# Designing a minibinder for a Sphingobacterium DUF7674 protein

A phenylalanine sits on a helix near the N-terminus of our target, a DUF7674 domain-containing protein from Sphingobacterium. With nearby leucines it forms a hydrophobic patch bordered by arginines.

Target sequence: MKKLNQYRAGLFMVLHYREIRSEIRPLMRKHNFAGVLQAIVNHLRTLREEGNIDKICRHIRFLGRIYARGNHYVKYILENLFIRSLRGLERTSTNTEWGTIQQHLPLMFLSIYAEQKKGHVII

Starting binder, 65 residues: EMTLEEGVEKILMKEGDSDKEDNKKLKKFFEKNYPKYAKEYFKDVDDEDALDAIFDLILALLEIL

Backbone model:
Amino acid sequence: MKKLNQYRAGLFMVLHYREIRSEIRPLMRKHNFAGVLQAIVNHLRTLREEGNIDKICRHIRFLGRIYARGNHYVKYILENLFIRSLRGLERTSTNTEWGTIQQHLPLMFLSIYAEQKKGHVII
Amino acid sequence: EMTLEEGVEKILMKEGDSDKEDNKKLKKFFEKNYPKYAKEYFKDVDDEDALDAIFDLILALLEIL
């Protein structure tokens, strides 16, 4: 199977993230895949604020499926926008909630996240 | 006549349609153009909950094509 480029990955994101399709569509038309990922990250923050852990878990499993099939650029954007954003989800979640979220992250995402935390000065 | 990607893009990228209507159009697109796959993937799935089935079907077709 050919790897997903940013346009094909973006179509799947329009399909999956139906609640923000009106925000994603213009970004797709401008070929702004990083903007699409930022919109998804913002949506996940909203879901976190609402306490909708089940939807967060469904959405991050979807991103794992896209990452596995994505080309270098798709992977790069997911690593630098989505995986890097997991720090905010962790900080605002209880240990039980974060444990649930972690169970839906592929081991590769958790490994990348752990490496990012080592290389970043937070405080 | 339309390719898989062209048909999906036309439905998903059109503004003005509700998200519920988009899922219904996608389901009908697959029922018309890939009826054996649609029968399998959409069994007992209503139009509002078809998203995961549509995603799985598109991935399955991409693996074959």
């Amino acid at each position: 199977m050919k790897k997903l480029n940013q346009y094909r990955a973006g179509l799947f994101m329009v399909l999956h993230y139906r609640e923000i399709r009106s925000e994603i569509r213009p970004l797709m038309r401008k070929h702004n895949f990083a903007g699409v990922l930022q919109a998804i990250v913002n949506h996940l923050r909203t879901l976190r604020e609402e306490g909708n852990i089940d939807k967060i878990c469904r959405h991050i499993r979807f991103l794992g499926r896209i990452y596995a099939r994505g080309n270098h650029y798709v992977k790069y954007i997911l690593e630098n926008l989505f995986i890097r954003s997991l720090r905010g989800l962790e900080r605002t979640s209880t240990n039980t909630e974060w444990g649930t979220i972690q169970q839906h992250l592929p081991l590769m995402f958790l490994s990348i996240y752990a490496e990012q935390k080592k290389g970043h000065v937070i405080i | 006549e339309m390719t898989l990607e062209e048909g999906v893009e036309k439905i998903l990228m059109k503004e003005g349609d509700s998200d519920k209507e988009d899922n219904k159009k996608l389901k009908k697109f697959f029922e018309k153009n890939y009826p054996k796959y649609a029968k399998e993937y959409f069994k007992d799935v209503d139009d509002e909950d078809a998203l995961d089935a549509i995603f799985d079907l598109i991935l399955a077709l991409l693996e074959i094509l």

That phenylalanine is target F12. Binder helix 4 lies against it, helix 1 covers target Y7 and L11, and a loop and helix 2 bring acidic side chains to the arginines. Every structure and every effect on binding here is computed, not measured. Substitutions are always in the binder, and each design is built from and compared with the best so far, the working design.

## Helix 4 and the hydrophobic patch

We begin with E to R at position 48 and I to L at position 54. Binder E48 has no lasting target contact, while I54 rests against target L15. In this variant, the predicted hold on the target is about the same, so the working design stays. Binder R48 makes no lasting contact either, and L54 still meets target L15, suggesting that either aliphatic shape serves.

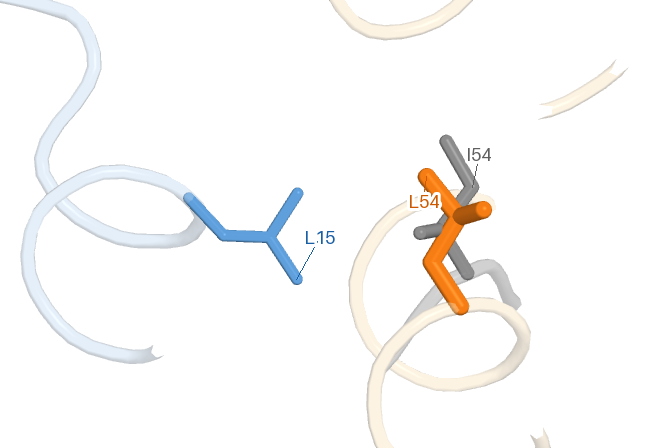
I to L at position 54 beside target L15, with the old side chain gray, the new one orange and target residues blue. These views use one predicted model apiece and draw its polar contacts as dashes; the text follows the consensus of the predictions, so the two can differ.

Next come L to W at position 51 and D to Q at position 56. Binder L51 touches target L15 and R18, and D56 forms a salt bridge with target R65. The substitutions reduce predicted affinity and are dropped. The variant cannot be placed reliably on the target. The bulky indole, the lost charge or both may be responsible.

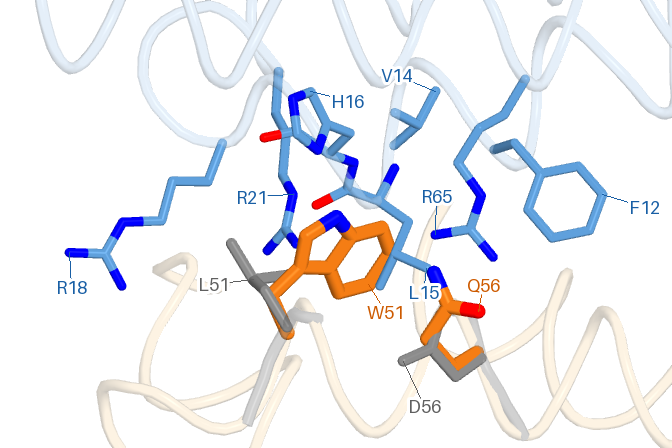
L to W at position 51 and D to Q at 56, laid onto the earlier pose near target L15, R18 and R65.

Now take D to P at position 19, L to F at 51 and L to V at 62. Binder D19 touches target R18 and pairs with R21, L51 meets target L15 and R18, and L62 meets target F12. Of the two designs, the better predicted binder is the working design. The variant's placement is uncertain. Proline may disturb helix 2 and valine has less reach than leucine, but the effects cannot be separated.

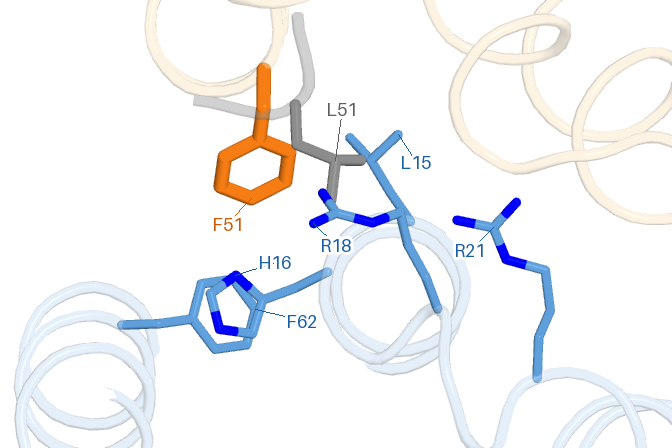
L to F at position 51 near target L15, H16 and R18.

The next design changes only L to F at position 62, where the leucine lies against target F12. The predicted hold on the target is much stronger, and this becomes the working design. Binder F62 keeps the contact with target F12 and also reaches target R8, while binder L12 gains contact with target L11. The broad ring probably covers the aromatic neighbor and the arginine side chain more fully than leucine can.

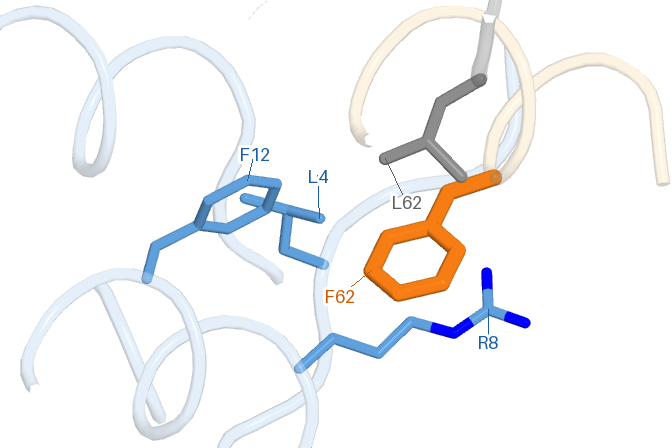
L to F at position 62 with target L4, R8 and F12.

Consider L to I at position 51 with E to G at 63. Binder L51 now touches target L15, and E63 touches target M1. The pair lowers predicted affinity and is not kept. Binder I51 reaches target L15 and R18, but G63 only grazes target K2, and binder F55 loses target L15, although other contacts appear elsewhere. Glycine may loosen the end of helix 4, though isoleucine could share the blame.

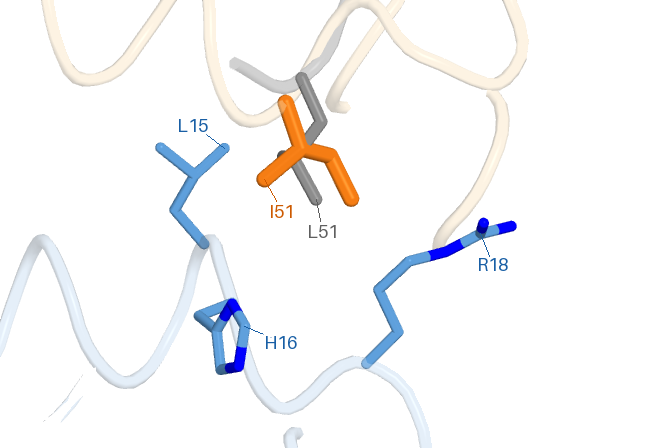
L to I at position 51 with target L15, H16 and R18.

## The loop, helix 2 and their neighbors

In the loop, we change K to D at position 14, a residue with a backbone hydrogen bond to target R25. Neither design is predicted to bind clearly better, so lysine stays. Binder D14 keeps the same bond. A contact made through the backbone can plausibly survive even a reversal of charge.

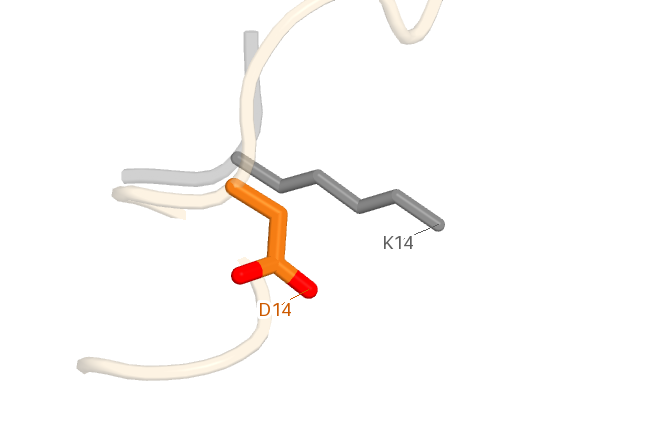
K to D at position 14, with no target residue close enough to draw.

Helix 2 receives D to H at position 19. In the working design, this aspartate touches target R18 and forms salt bridges with target R18 and R21. The variant's predicted hold is essentially unchanged, and aspartate remains. Binder H19 lies against target R18 without either bridge. These ion pairs may add little, since water competes for charges at a protein's surface.

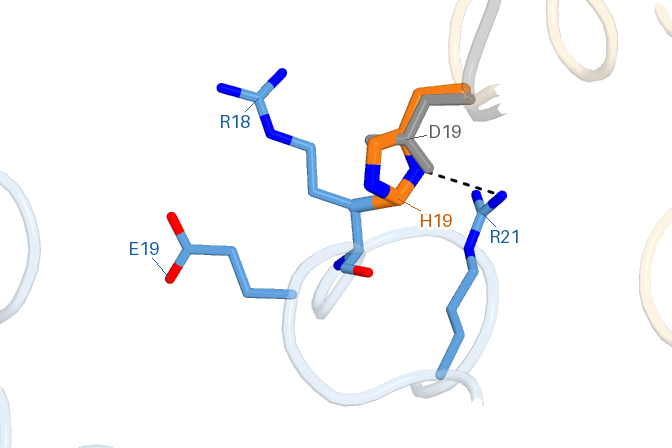
D to H at position 19 near target R18, E19 and R21.

We next combine L to F at position 51, F to Q at 55 and F to Y at 62. Binder L51 meets target L15, and binder F62 meets target R8 and F12. Binder F55 nestles among target F12, L15, F62, R65 and I66. These substitutions sharply reduce predicted affinity and are discarded. No dependable arrangement of the complex emerges. Putting a polar amide into the largely hydrophobic surroundings of position 55 is a likely cause, though it is not tested alone.

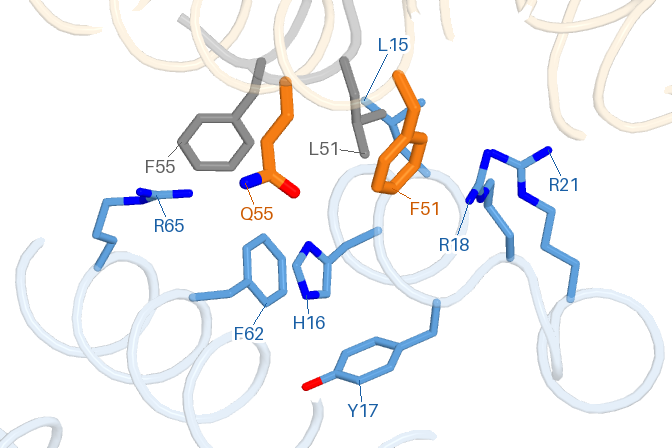
F to Q at position 55 and L to F at 51 near target L15, R18, F62 and R65.

Another design pairs V to Y at position 8 with N to F at 23. Binder V8 just brushes target L11, and N23 has no regular target contact. The working design is by far the better predicted binder. Binder Y8 does settle against target L11, while F23 finds no steady partner. Binder L51 gains target R18, and F55 loses target L15. These contacts hardly explain so large a loss; the rings may disturb the binder's own packing.

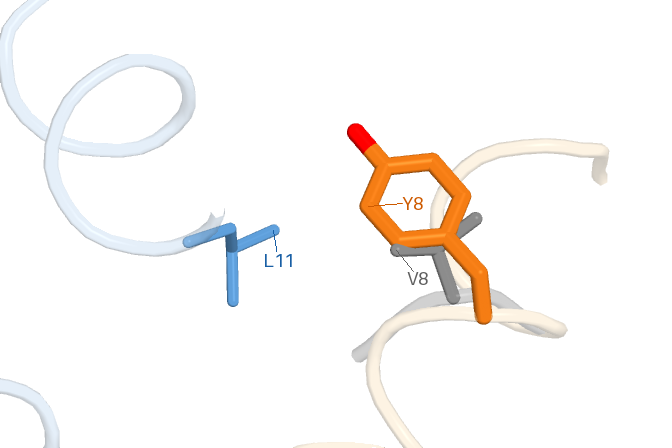
V to Y at position 8 beside target L11.

Back in the loop comes E to D at position 15, whose glutamate forms a salt bridge with target R29. The predicted hold is about the same, and glutamate is retained. Binder D15 bridges to both target R25 and R29. Either acid seems to suit this basic surface, and the extra ion pair brings no evident gain.

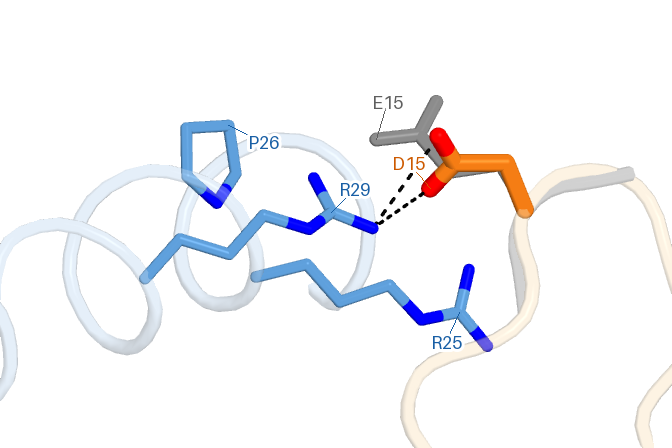
E to D at position 15 with target R25, P26 and R29.

## Helix 4 and the flanking arginines

Here we make V to L at position 8, F to V at 62 and E to L at 63. Binder V8 skims target L11, binder F62 covers target R8 and F12, and E63 meets target M1. The combination greatly reduces predicted affinity and is set aside. Its position on the target is unresolved. Losing the ring at 62 is a reasonable suspect, given its earlier benefit, but the other substitutions may contribute.

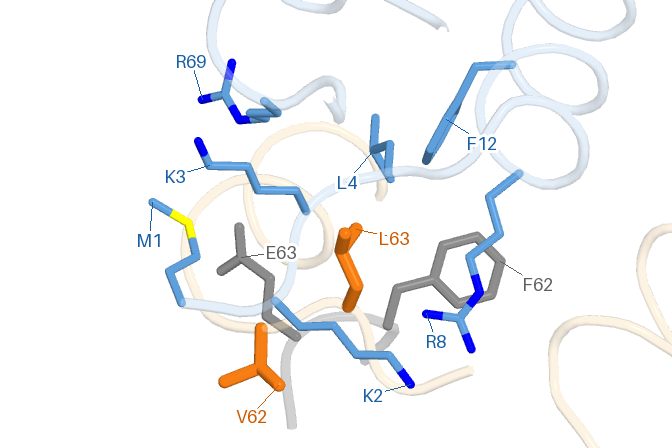
F to V at position 62 and E to L at 63, laid onto the earlier pose near target M1, R8 and F12.

The following design has D to E at position 19, L to R at 59 and E to G at 63. Binder D19 pairs with target R18 and R21, L59 lies against target F12 and R69, and E63 touches target M1. Prediction strongly favors the working design. The variant has no trustworthy binding geometry. Arginine at 59 would bring positive charge close to target R69, and glycine could again weaken the helix.

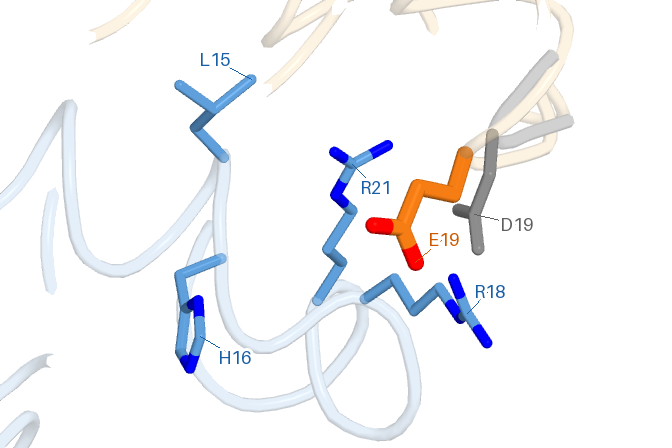
D to E at position 19, laid onto the earlier pose near target R18 and R21.

Now come K to G at position 14, L to F at 51 and L to G at 59. Binder K14 bonds to target R25 through the backbone, L51 meets target L15, and L59 meets target F12 and R69. The predicted hold is much weaker, so none is kept. The complex is again poorly defined. Glycine at 59 would uncover part of target F12. Every design with an aromatic residue at 51 has also fared worse, though always alongside other changes.

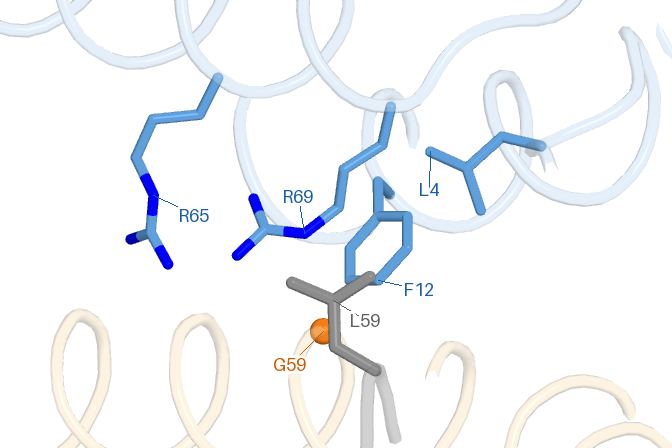
L to G at position 59 near target F12, R65 and R69.

We then change L to Q at position 51 and D to E at 52. Binder L51 rests on target L15, while D52 has no lasting target contact. The pair enhances predicted affinity and enters the working design. Binder Q51 touches target L15 and R18, forming hydrogen bonds to the backbone of the first and to the second. Binder E52 gains a salt bridge with target R65. Glutamine seems suited to the polar edge of the patch, and glutamate reaches farther than aspartate, but neither can take sole credit.

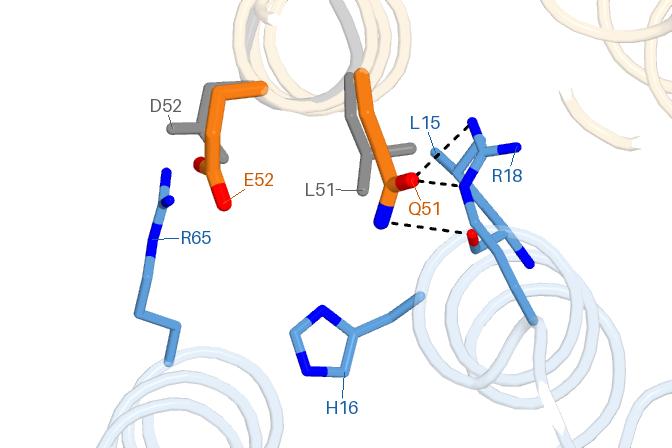
L to Q at position 51 and D to E at 52 with target L15, H16, R18 and R65.

## Helix 1 and the rim of the site

On helix 1 we make E to N at position 9. The glutamate lies against target Y7 and L11 and forms a hydrogen bond with the tyrosine. The working design is much the better predicted binder and stays. The variant finds no reliable placement. Asparagine is a poor helix former and holds its polar group near the backbone, which may sit badly against target L11.

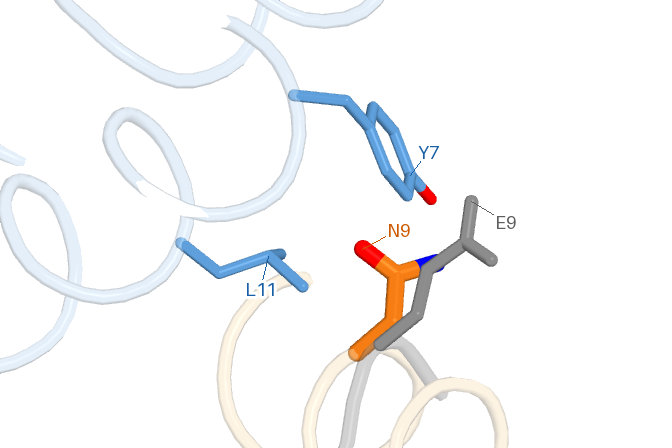
E to N at position 9 with target Y7 and L11.

Next we combine E to A at position 9, D to H at 19 and L to H at 65. Binder E9 contacts target Y7 and L11, D19 pairs with target R18 and R21, and L65 grazes target K2. The predicted hold is stronger, and all three are carried forward.

Binder A9 keeps both neighbors without the hydrogen bond, H19 rests on target R18, and H65 makes a backbone hydrogen bond with target K2. Elsewhere, binder E5 reaches target Y7, E15 bridges to target R25, and binder F62 gains a backbone bond with target R8, while I54 loses target L15. Histidine at 19 was neutral alone, which points tentatively to the other two substitutions. Alanine's success suggests that position 9 depends more on helix preference and nonpolar contact than on the hydrogen bond.

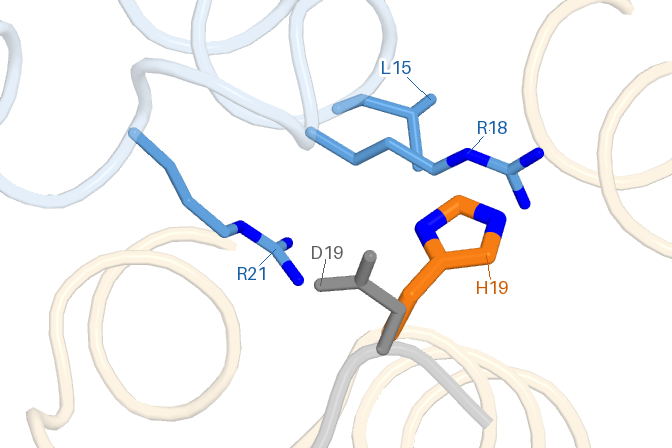
D to H at position 19 with target L15, R18 and R21.

We now try K to D at position 14 with H to Q at 65. The old residues make backbone hydrogen bonds with target R25 and K2, respectively. The substitutions reduce predicted affinity and are not adopted. Binder Q65 keeps its bond, but D14 only brushes target R25, and binder E15 loses its bridge to that arginine. Aspartate at 14 was neutral earlier, so the cost may come from losing histidine or from the changed context.

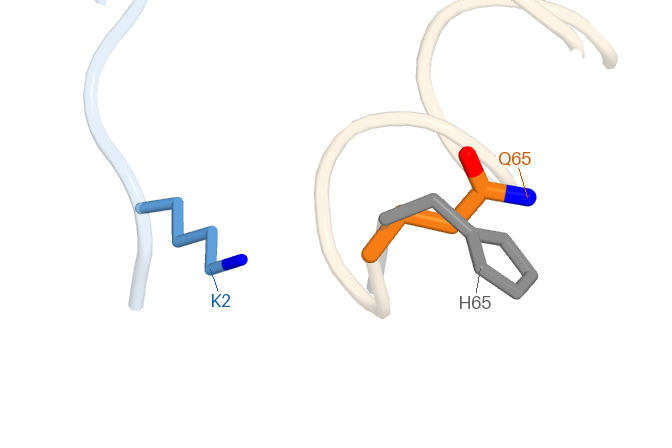
H to Q at position 65 beside target K2.

Consider D to S at position 46, a loop residue without steady target contact. Neither design is the clearly better predicted binder, so aspartate stays. Serine is equally uninvolved with the target, which probably explains the tolerance.

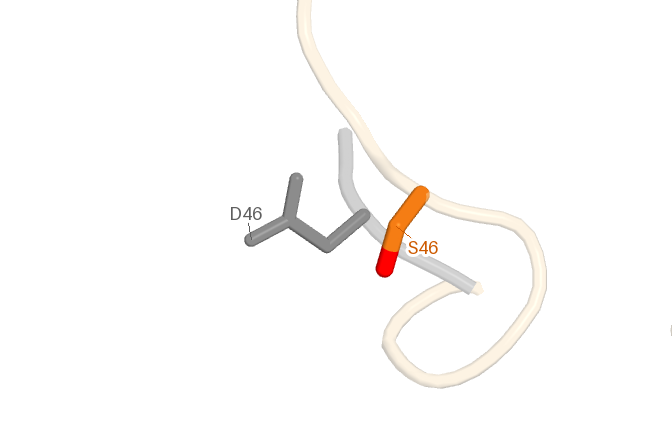
D to S at position 46, with no target residue close enough to draw.

## The interface as a whole

The best design carries A9, H19, Q51, E52, F62 and H65. Its interface is modelled with confidence, and it is predicted to bind far better than the starting design.

Final binder: EMTLEEGVAKILMKEGDSHKEDNKKLKKFFEKNYPKYAKEYFKDVDDEDAQEAIFDLILALFEIH

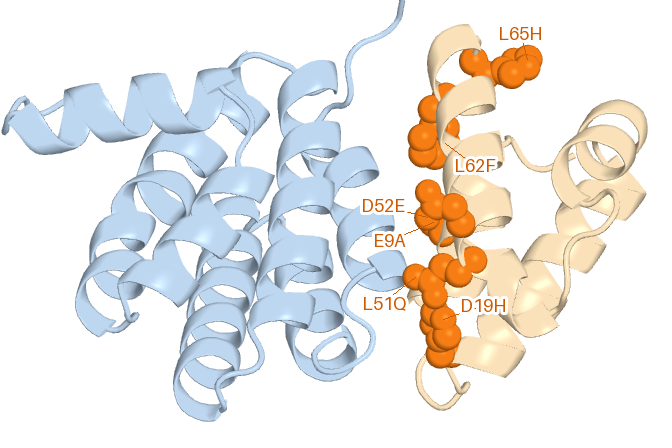
The whole final complex, with the target pale blue, the binder pale orange and side chains that differ from the start as orange spheres.

The predictions favor hydrophobic cover for target F12 from binder F55, I58, L59 and F62, with the clearest evidence for phenylalanine at 62. On helix 1, binder A9, L12 and M13 cover target L11 and its neighbors. Around this core, they favor glutamine at 51 together with glutamate at 52. Acids at binder positions 5, 15, 22, 56 and 63 meet the target's arginines, although additional salt bridges do not always help. Histidine at 65 belongs to the favored combination, while positions 19, 46, 48 and 54 tolerate the substitutions that proved neutral.

The predictions argue against asparagine at binder position 9. Less certainly, because these changes came in groups, they disfavor aromatics at 51, a polar residue at 55, arginine or glycine at 59, valine at 62, glycine at 63, and large rings at 8 and 23.